# Designing a minibinder for a Heyndrickxia HTH domain-containing protein

A loop phenylalanine, with aromatic neighbours and charged helices nearby, marks the binding site on this target, an HTH domain-containing protein from Heyndrickxia. The binder is a helical miniprotein of 84 residues.

Target sequence: MFKNQFLNIKNKFQLKDQQLATLFGISDEKTTKILSGKPCYFDEGELKRIHYCLPFLSTGFSFIDSKERVRAIIEANLIGDYNLSYETLGKYANVPCDVLKAFCEGNDHIDVDHLMNICVNLLMLSFVLRPEL

Starting binder sequence: MEEQVRSLISDLRKAGMSVELANKLEKALNAGDDFLVIATLKDIIKEVKEIYDVRGDKEVRRLYRKAIYVYMMYYFYEMKKLMN

A model of the two together, with the target as the first chain:
């Protein structure tokens, strides 16, 4: 029974029923049944998708500060796993090395253009280097 | 992801940090209980953050950010497999 969880997500993101159905990969009929609390059968694939999507759309990573999520990717992955330097990452992201270091040390007063370059370029680098799923 | 989770477990044990949760995480991982692994990683992040907020040293920071990274990657790699 997923009624309350679907209602919360629908209201949180201001979704129409059809959009909710598309996000969860289920029919409009099943979505209507869920939202009204009526019994509904789900096949194994549908249940797996619901169980994957519900937690992510509800809370996801929101309990972790967004800057710390980026810092974690930089330090644990790009530096820790691939042994890249702040100098190399700064050159790749087009950000001065000392600005990148300050960001990772916890400075939240980074110029917005530098912060944008850090976030966009280094997250995409991490994505490109990541092994296939 | 198993290798990265076990690396985090080892680091936490060596640091004497969140050892009870590290043990719980190992049991969940060995049992193949993906939802319990995720829930335990979330608890580890919260506990290490409390330590980091007090101490602020580089080793605690490293473990905090490693726990965050392992949590996010476990979600992407392992929870996504539930959809296959």
């Amino acid at each position: 029974m997923f009624k309350n969880q679907f209602l919360n997500i629908k209201n949180k993101f201001q979704l129409k029923d059809q959009q909710l159905a598309t996000l969860f990969g289920i029919s409009d009929e099943k979505t209507t049944k869920i939202l009204s609390g009526k019994p509904c059968y789900f096949d194994e694939g549908e249940l797996k998708r619901i169980h994957y999507c519900l937690p992510f759309l509800s809370t996801g990573f929101s309990f972790i500060d967004s800057k710390e999520r980026v810092r974690a990717i930089i330090e644990a992955n790009l530096i820790g796993d691939y042994n890249l330097s702040y100098e190399t990452l700064g050159k790749y992201a087009n950000v001065p090395c000392d600005v990148l270091k300050a960001f990772c040390e916890g400075n939240d007063h980074i110029d917005v253009d530098h912060l944008m370059n850090i976030c966009v370029n280094l997250l995409m680098l991490s994505f490109v280097l990541r092994p296939e799923l | 992801m198993e290798e990265q989770v076990r690396s985090l477990i080892s680091d936490l044990r060596k640091a004497g940090m969140s050892v009870e949760l590290a043990n719980k995480l190992e049991k969940a991982l060995n049992a193949g209980d993906d939802f319990l692994v995720i829930a335990t990683l979330k608890d580890i992040i919260k506990e290490v953050k409390e330590i980091y907020d007090v101490r602020g040293d580089k080793e605690v920071r490293r473990l905090y950010r490693k726990a965050i990274y392992v949590y996010m990657m476990y979600y992407f790699y392992e929870m996504k497999k539930l959809m296959n």

All structures and outcomes here come from computation, and none has been measured in an experiment. Each design is made from and compared with the reference, the best design so far, which at first is the starting binder. Edited positions always belong to the binder.

## M to Q at position 72 and Y to W at position 77

Binder M72 rests against target F61, R69 and I73, while binder Y77 touches target R130 and L133 and hydrogen-bonds to the P131 backbone. What happens with glutamine and tryptophan in their places?

Prediction: The pair is tolerated, and the reference stays. Q72 loses target I73 but keeps F61 and R69, hydrogen-bonding to the latter. W77 only grazes target R130 and E132. New contacts elsewhere, including hydrogen bonds to target D81 and T59, may offset the losses.

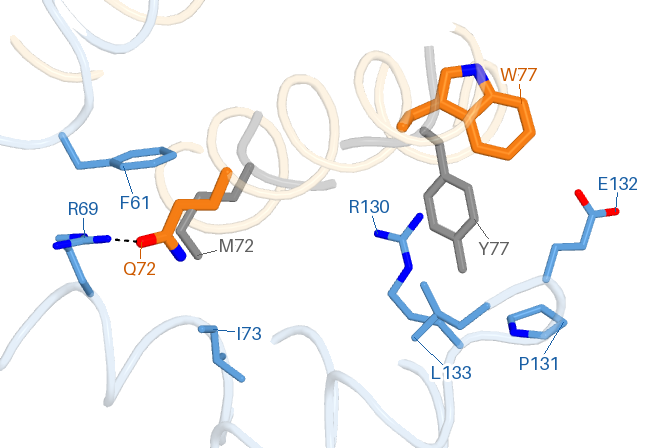
M to Q at position 72 and Y to W at position 77, with old side chains gray, new ones orange and target residues, including F61, R69 and R130, blue. Only one of the repeated predictions is pictured each time, with dashes for its possible hydrogen bonds; the discussion ignores those that don't recur across predictions.

## V to S at position 60

V60, in the binder's fourth helix, makes no lasting contact with the target. Does a small, polar serine matter here?

Prediction: This design binds better and becomes the reference. S60 has no lasting contact either, while binder R61 loses its salt bridge to target E105 and binder K80 leaves target Y52. The contacts do not explain the gain.

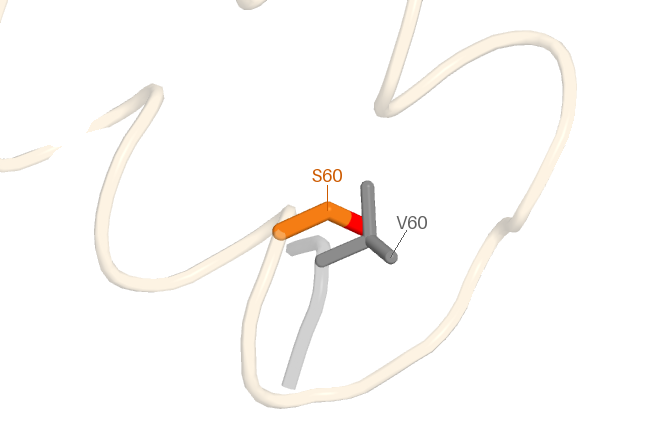
V to S at position 60, with no target residue near enough to draw.

## I to W at position 68 and Y to V at position 71

Binder I68 sits against target I64, R69 and A72, and binder Y71 lies on the target loop at F61, F63 and I64. What follows from enlarging the first to tryptophan and shrinking the second to valine?

Prediction: The combination is severely damaging and is dropped. No reliable bound arrangement emerges. Crowding at 68 or lost aromatic packing at 71 could be responsible, but the two cannot be separated here.

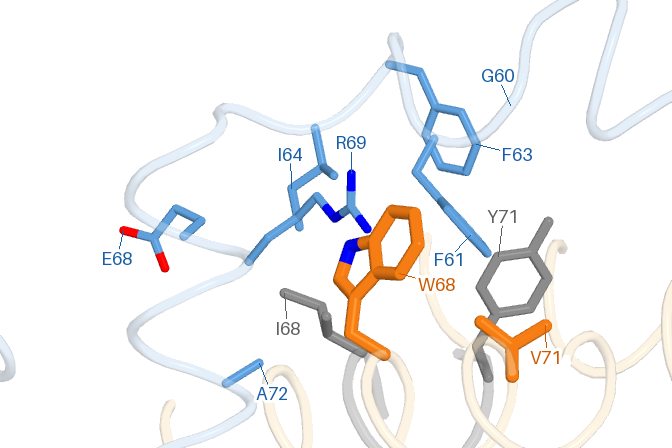
I to W at position 68 and Y to V at position 71, with target F61, F63, I64 and A72.

## M to L at position 72

Binder M72 reaches target F61, R69 and I73. How does leucine, also hydrophobic but branched, compare?

Prediction: The leucine design binds worse, so methionine stays. L72 touches only target F61, which suggests that the shorter, forked side chain cannot span the gap between the target's loop and helix.

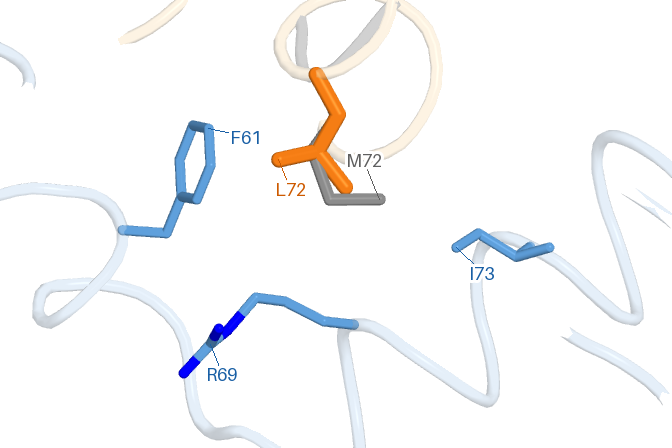
M to L at position 72, beside target F61, R69 and I73.

## Y to D at position 69 and F to I at position 76

Binder Y69 contacts target I73, A76 and N77, with a hydrogen bond to N77. Binder F76 has no steady partner in the reference. What do aspartate and isoleucine do here?

Prediction: Together they are advantageous, and both enter the reference. D69 touches target A72 and A76 and forms a salt bridge with R130, though it also nears the target's like-charged D81. I76 settles against target F61. Either the salt bridge or the added hydrophobic contact could account for the gain.

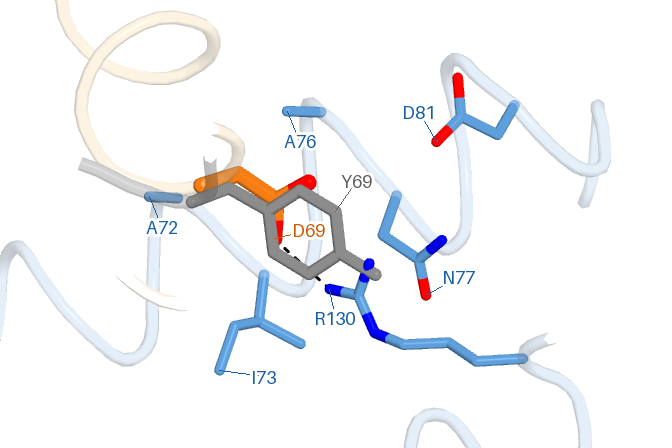
Y to D at position 69, among target A72, A76, N77, D81 and R130.

## L to A at position 82

Near the binder's C-terminus, L82 just brushes target K48. What is the effect of trimming it to alanine?

Prediction: The trimmed design binds better and takes over as the reference. A82 fits against target K48 and R49, although binder Y77 loses target L133. The small side chain may let the end of the helix sit closer.

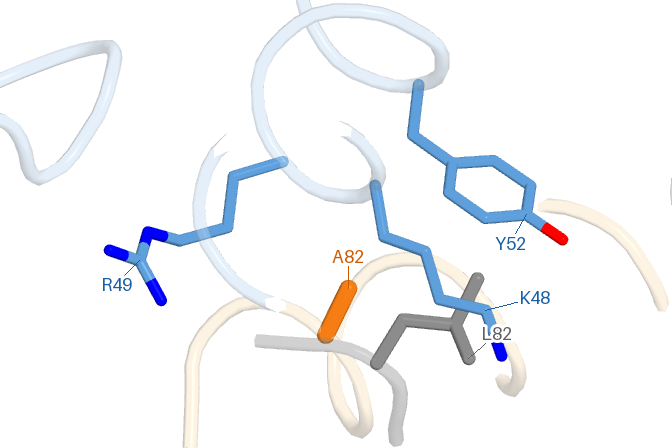
L to A at position 82, near target K48, R49 and Y52.

## R to L at position 65

Binder R65 forms salt bridges with target E68 and E75, touches A72 and the like-charged R71, and hydrogen-bonds to the C104 backbone. How does an uncharged leucine fare?

Prediction: Leucine is tolerated, but the reference keeps arginine. L65 lies against target R71, A72 and E75, and binder R61 switches its salt bridge from target E75 to E68. Relief from repulsion by target R71 may balance the lost polar bonds.

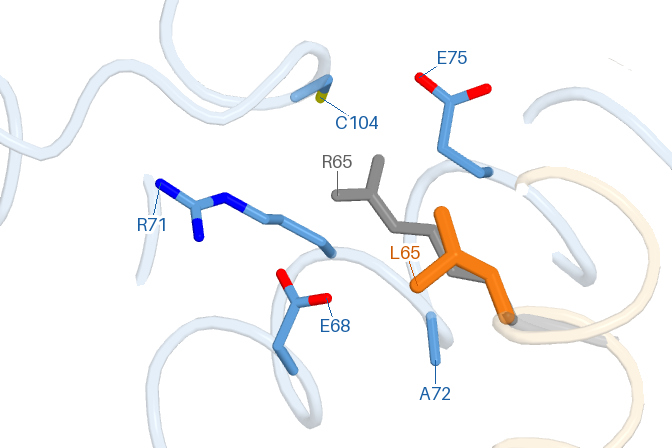
R to L at position 65, with target E68, R71, A72, E75 and C104.

## M to F at position 72

The flexible binder M72 bridges target F61, R69 and I73. What if a phenylalanine ring takes its place?

Prediction: This design binds far worse and is set aside. F72 retains only target F61, and binder D69 loses target A72. A rigid ring probably fits poorly where methionine can bend.

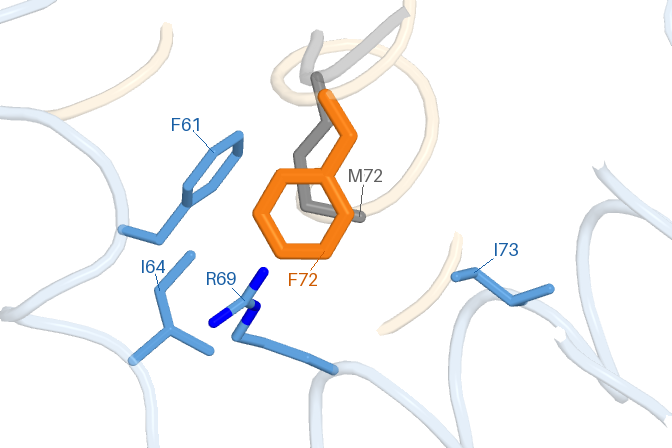
M to F at position 72, with target F61, I64, R69 and I73.

## Y to F at position 71

Binder Y71 covers target F61, F63 and I64. Does changing it to phenylalanine, which removes only the hydroxyl, make a difference?

Prediction: Binding is about the same, and the reference is unchanged. F71 touches the same loop residues, so the ring appears to matter more than the hydroxyl.

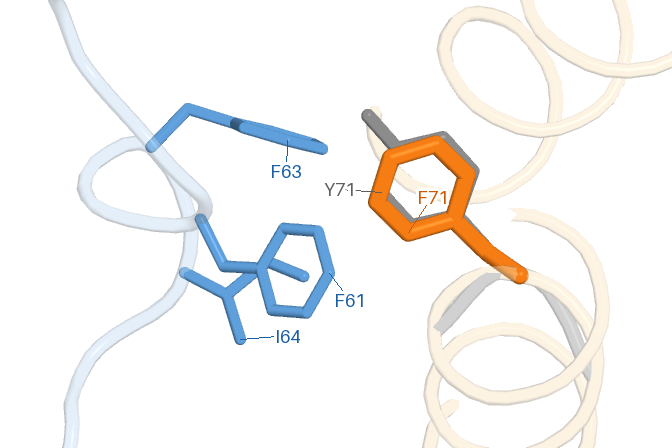
Y to F at position 71, against target F61, F63 and I64.

## M to L at positions 79 and 83

Binder M79 contacts target Y52, C53 and F56, and binder M83 contacts target R49 and C53. What comes of making both leucine?

Prediction: The two edits are tolerated together, though neither is carried forward. L79 keeps the same partners, while L83 holds target R49 and loses C53. This patch seems to accept some variation in hydrophobic shape.

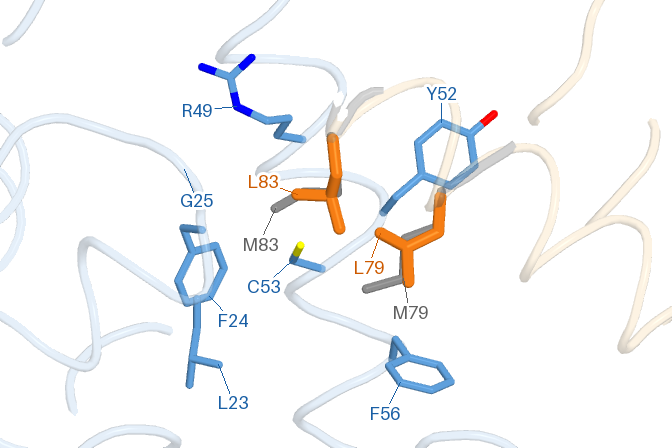
M to L at positions 79 and 83, near target R49, Y52, C53 and F56.

## Y to D at position 75

Binder Y75 sits among target Y52, F56 and F61 and hydrogen-bonds to the Y52 backbone. How does the site respond to aspartate?

Prediction: The edit is highly damaging, and tyrosine remains. D75 reaches only target F61, and binder D69 parts from target A72. The likely cost is lost packing and hydrogen bonding, plus a charge placed among aromatic rings.

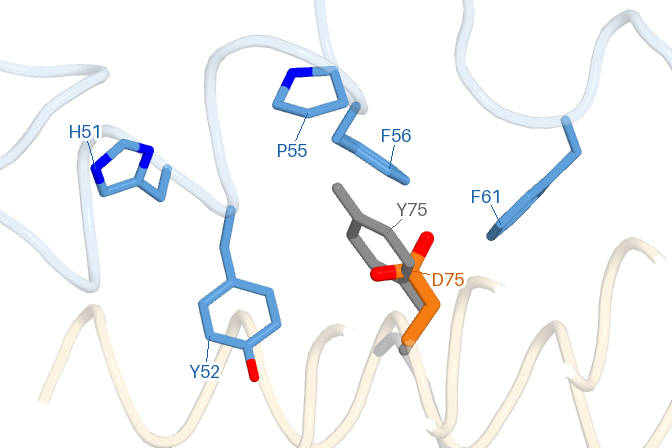
Y to D at position 75, among target Y52, F56 and F61.

## D to K at position 69 and Y to F at position 77

Binder D69 touches target A72 and A76 and pairs with R130, close to D81. Binder Y77 now rests on target E132. What happens with lysine at 69 and phenylalanine at 77?

Prediction: The design binds worse, so neither edit is kept. K69 touches target A76 and N77 and forms a salt bridge with D81, while F77 moves to target F127 and R130. Binder M73 trades target R130 for N77. Pairing with target D81 may be a poor substitute for pairing with R130, though the edit at 77 could also be responsible.

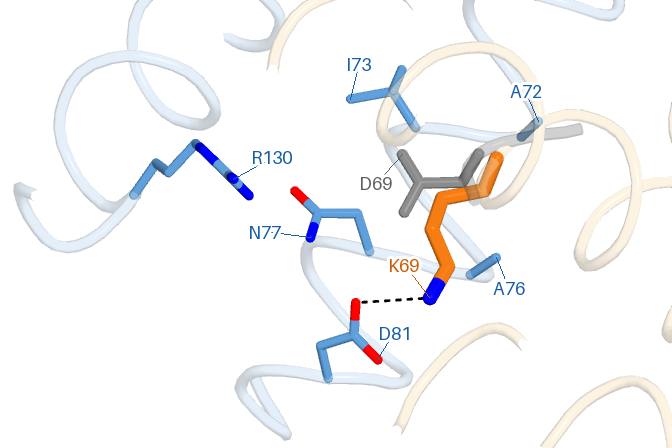
D to K at position 69, with target A76, N77, D81 and R130.

## M to D at position 83

Binder M83 lies against target R49 and C53. What does a negatively charged aspartate do beside that arginine?

Prediction: Aspartate is damaging and is not adopted. D83 makes a salt bridge with target R49 but gives up methionine's packing. Nonpolar contact appears to be worth more here than a charge pair.

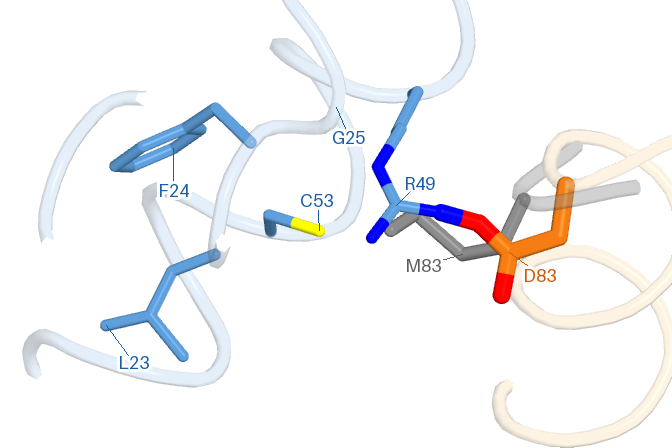
M to D at position 83, near target F24, R49 and C53.

## Y to L at position 75

Binder Y75 meets the rings of target Y52, F56 and F61, as well as the Y52 backbone. How does a nonaromatic, hydrophobic leucine perform?

Prediction: With leucine the design binds worse, and the reference stands. L75 keeps target F56 and F61 but loses both the packing and the hydrogen bond with Y52. It costs less than aspartate, plausibly because some hydrophobic fit survives.

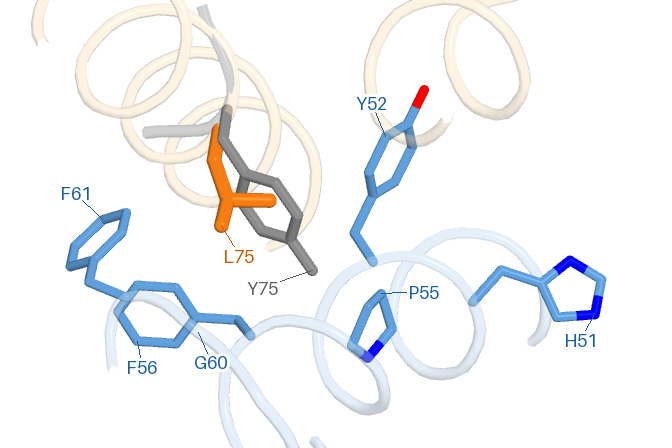
Y to L at position 75, with target Y52, F56 and F61.

## Y to R at position 71

The ring of binder Y71 leans on target F61, F63 and I64. What results from a long, positively charged arginine?

Prediction: Arginine is severely damaging and is rejected. The complex cannot be modelled with confidence, so its new contacts are unknown. A charged group presumably suits this hydrophobic loop poorly.

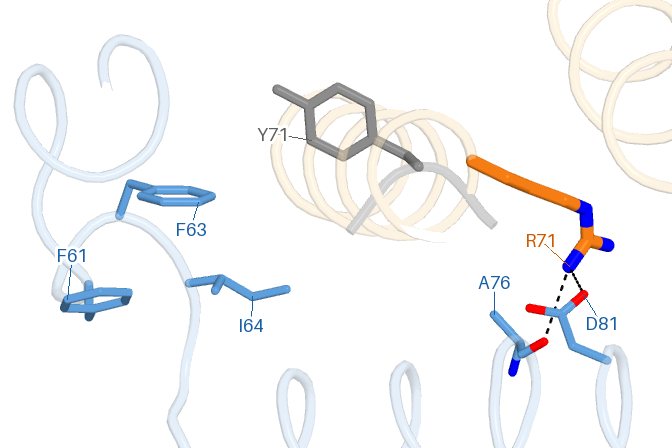
Y to R at position 71, with target F61, F63 and I64.

## R to D at position 65

Binder R65 pairs with target E68 and E75 and also contacts R71, A72 and the C104 backbone. What happens when aspartate reverses its charge?

Prediction: The reversal is tolerated, leaving the reference as it is. D65 touches target A72 and the like-charged E75, while binder D34, R61 and Y64 gain hydrogen bonds to the target. Taken with the leucine result, this suggests that the arginine's salt bridges add little overall or are readily compensated.

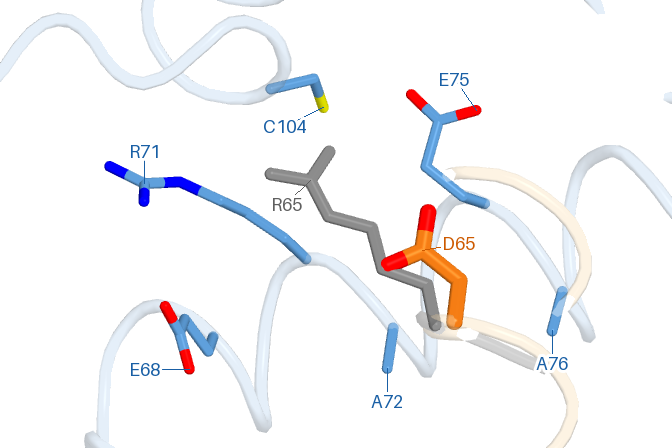
R to D at position 65, beside target E68, R71, A72 and E75.

## Which design ranks highest?

The best design combines V to S at position 60, Y to D at position 69, F to I at position 76 and L to A at position 82. It is predicted to bind far better than the starting binder, with a confidently modelled interface.

Final binder sequence: MEEQVRSLISDLRKAGMSVELANKLEKALNAGDDFLVIATLKDIIKEVKEIYDVRGDKESRRLYRKAIDVYMMYYIYEMKKAMN

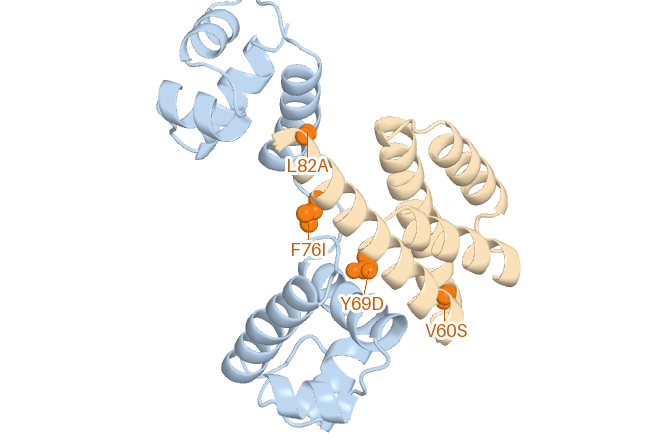
The whole final complex, with the target pale blue, the binder pale orange and side chains that differ from the start as orange spheres.

## What does this target want from a binder?

The predictions favor a helix whose positions 71, 72 and 75 carry the interface around target F61. Position 71 does best with an aromatic ring, either tyrosine or phenylalanine. Position 72 favors a flexible, unbranched chain such as methionine, with glutamine tolerated in a paired edit. Position 75 favors tyrosine, which reaches target Y52 and its backbone.

Around that core, the predictions prefer alanine at binder position 82 and accept methionine or leucine at 79 and 83. They also favor aspartate at 69 together with isoleucine at 76 and, for unclear reasons, serine at 60. Position 65 accepts positive, neutral and negative side chains.

The computed results argue against arginine at 71, aspartate at 75 or 83, leucine at 72 or 75, and phenylalanine at 72. They also disfavor tryptophan at 68 with valine at 71, and lysine at 69 with phenylalanine at 77. Overall, they favor preserving well-fitted hydrophobic contacts over trading them for charges.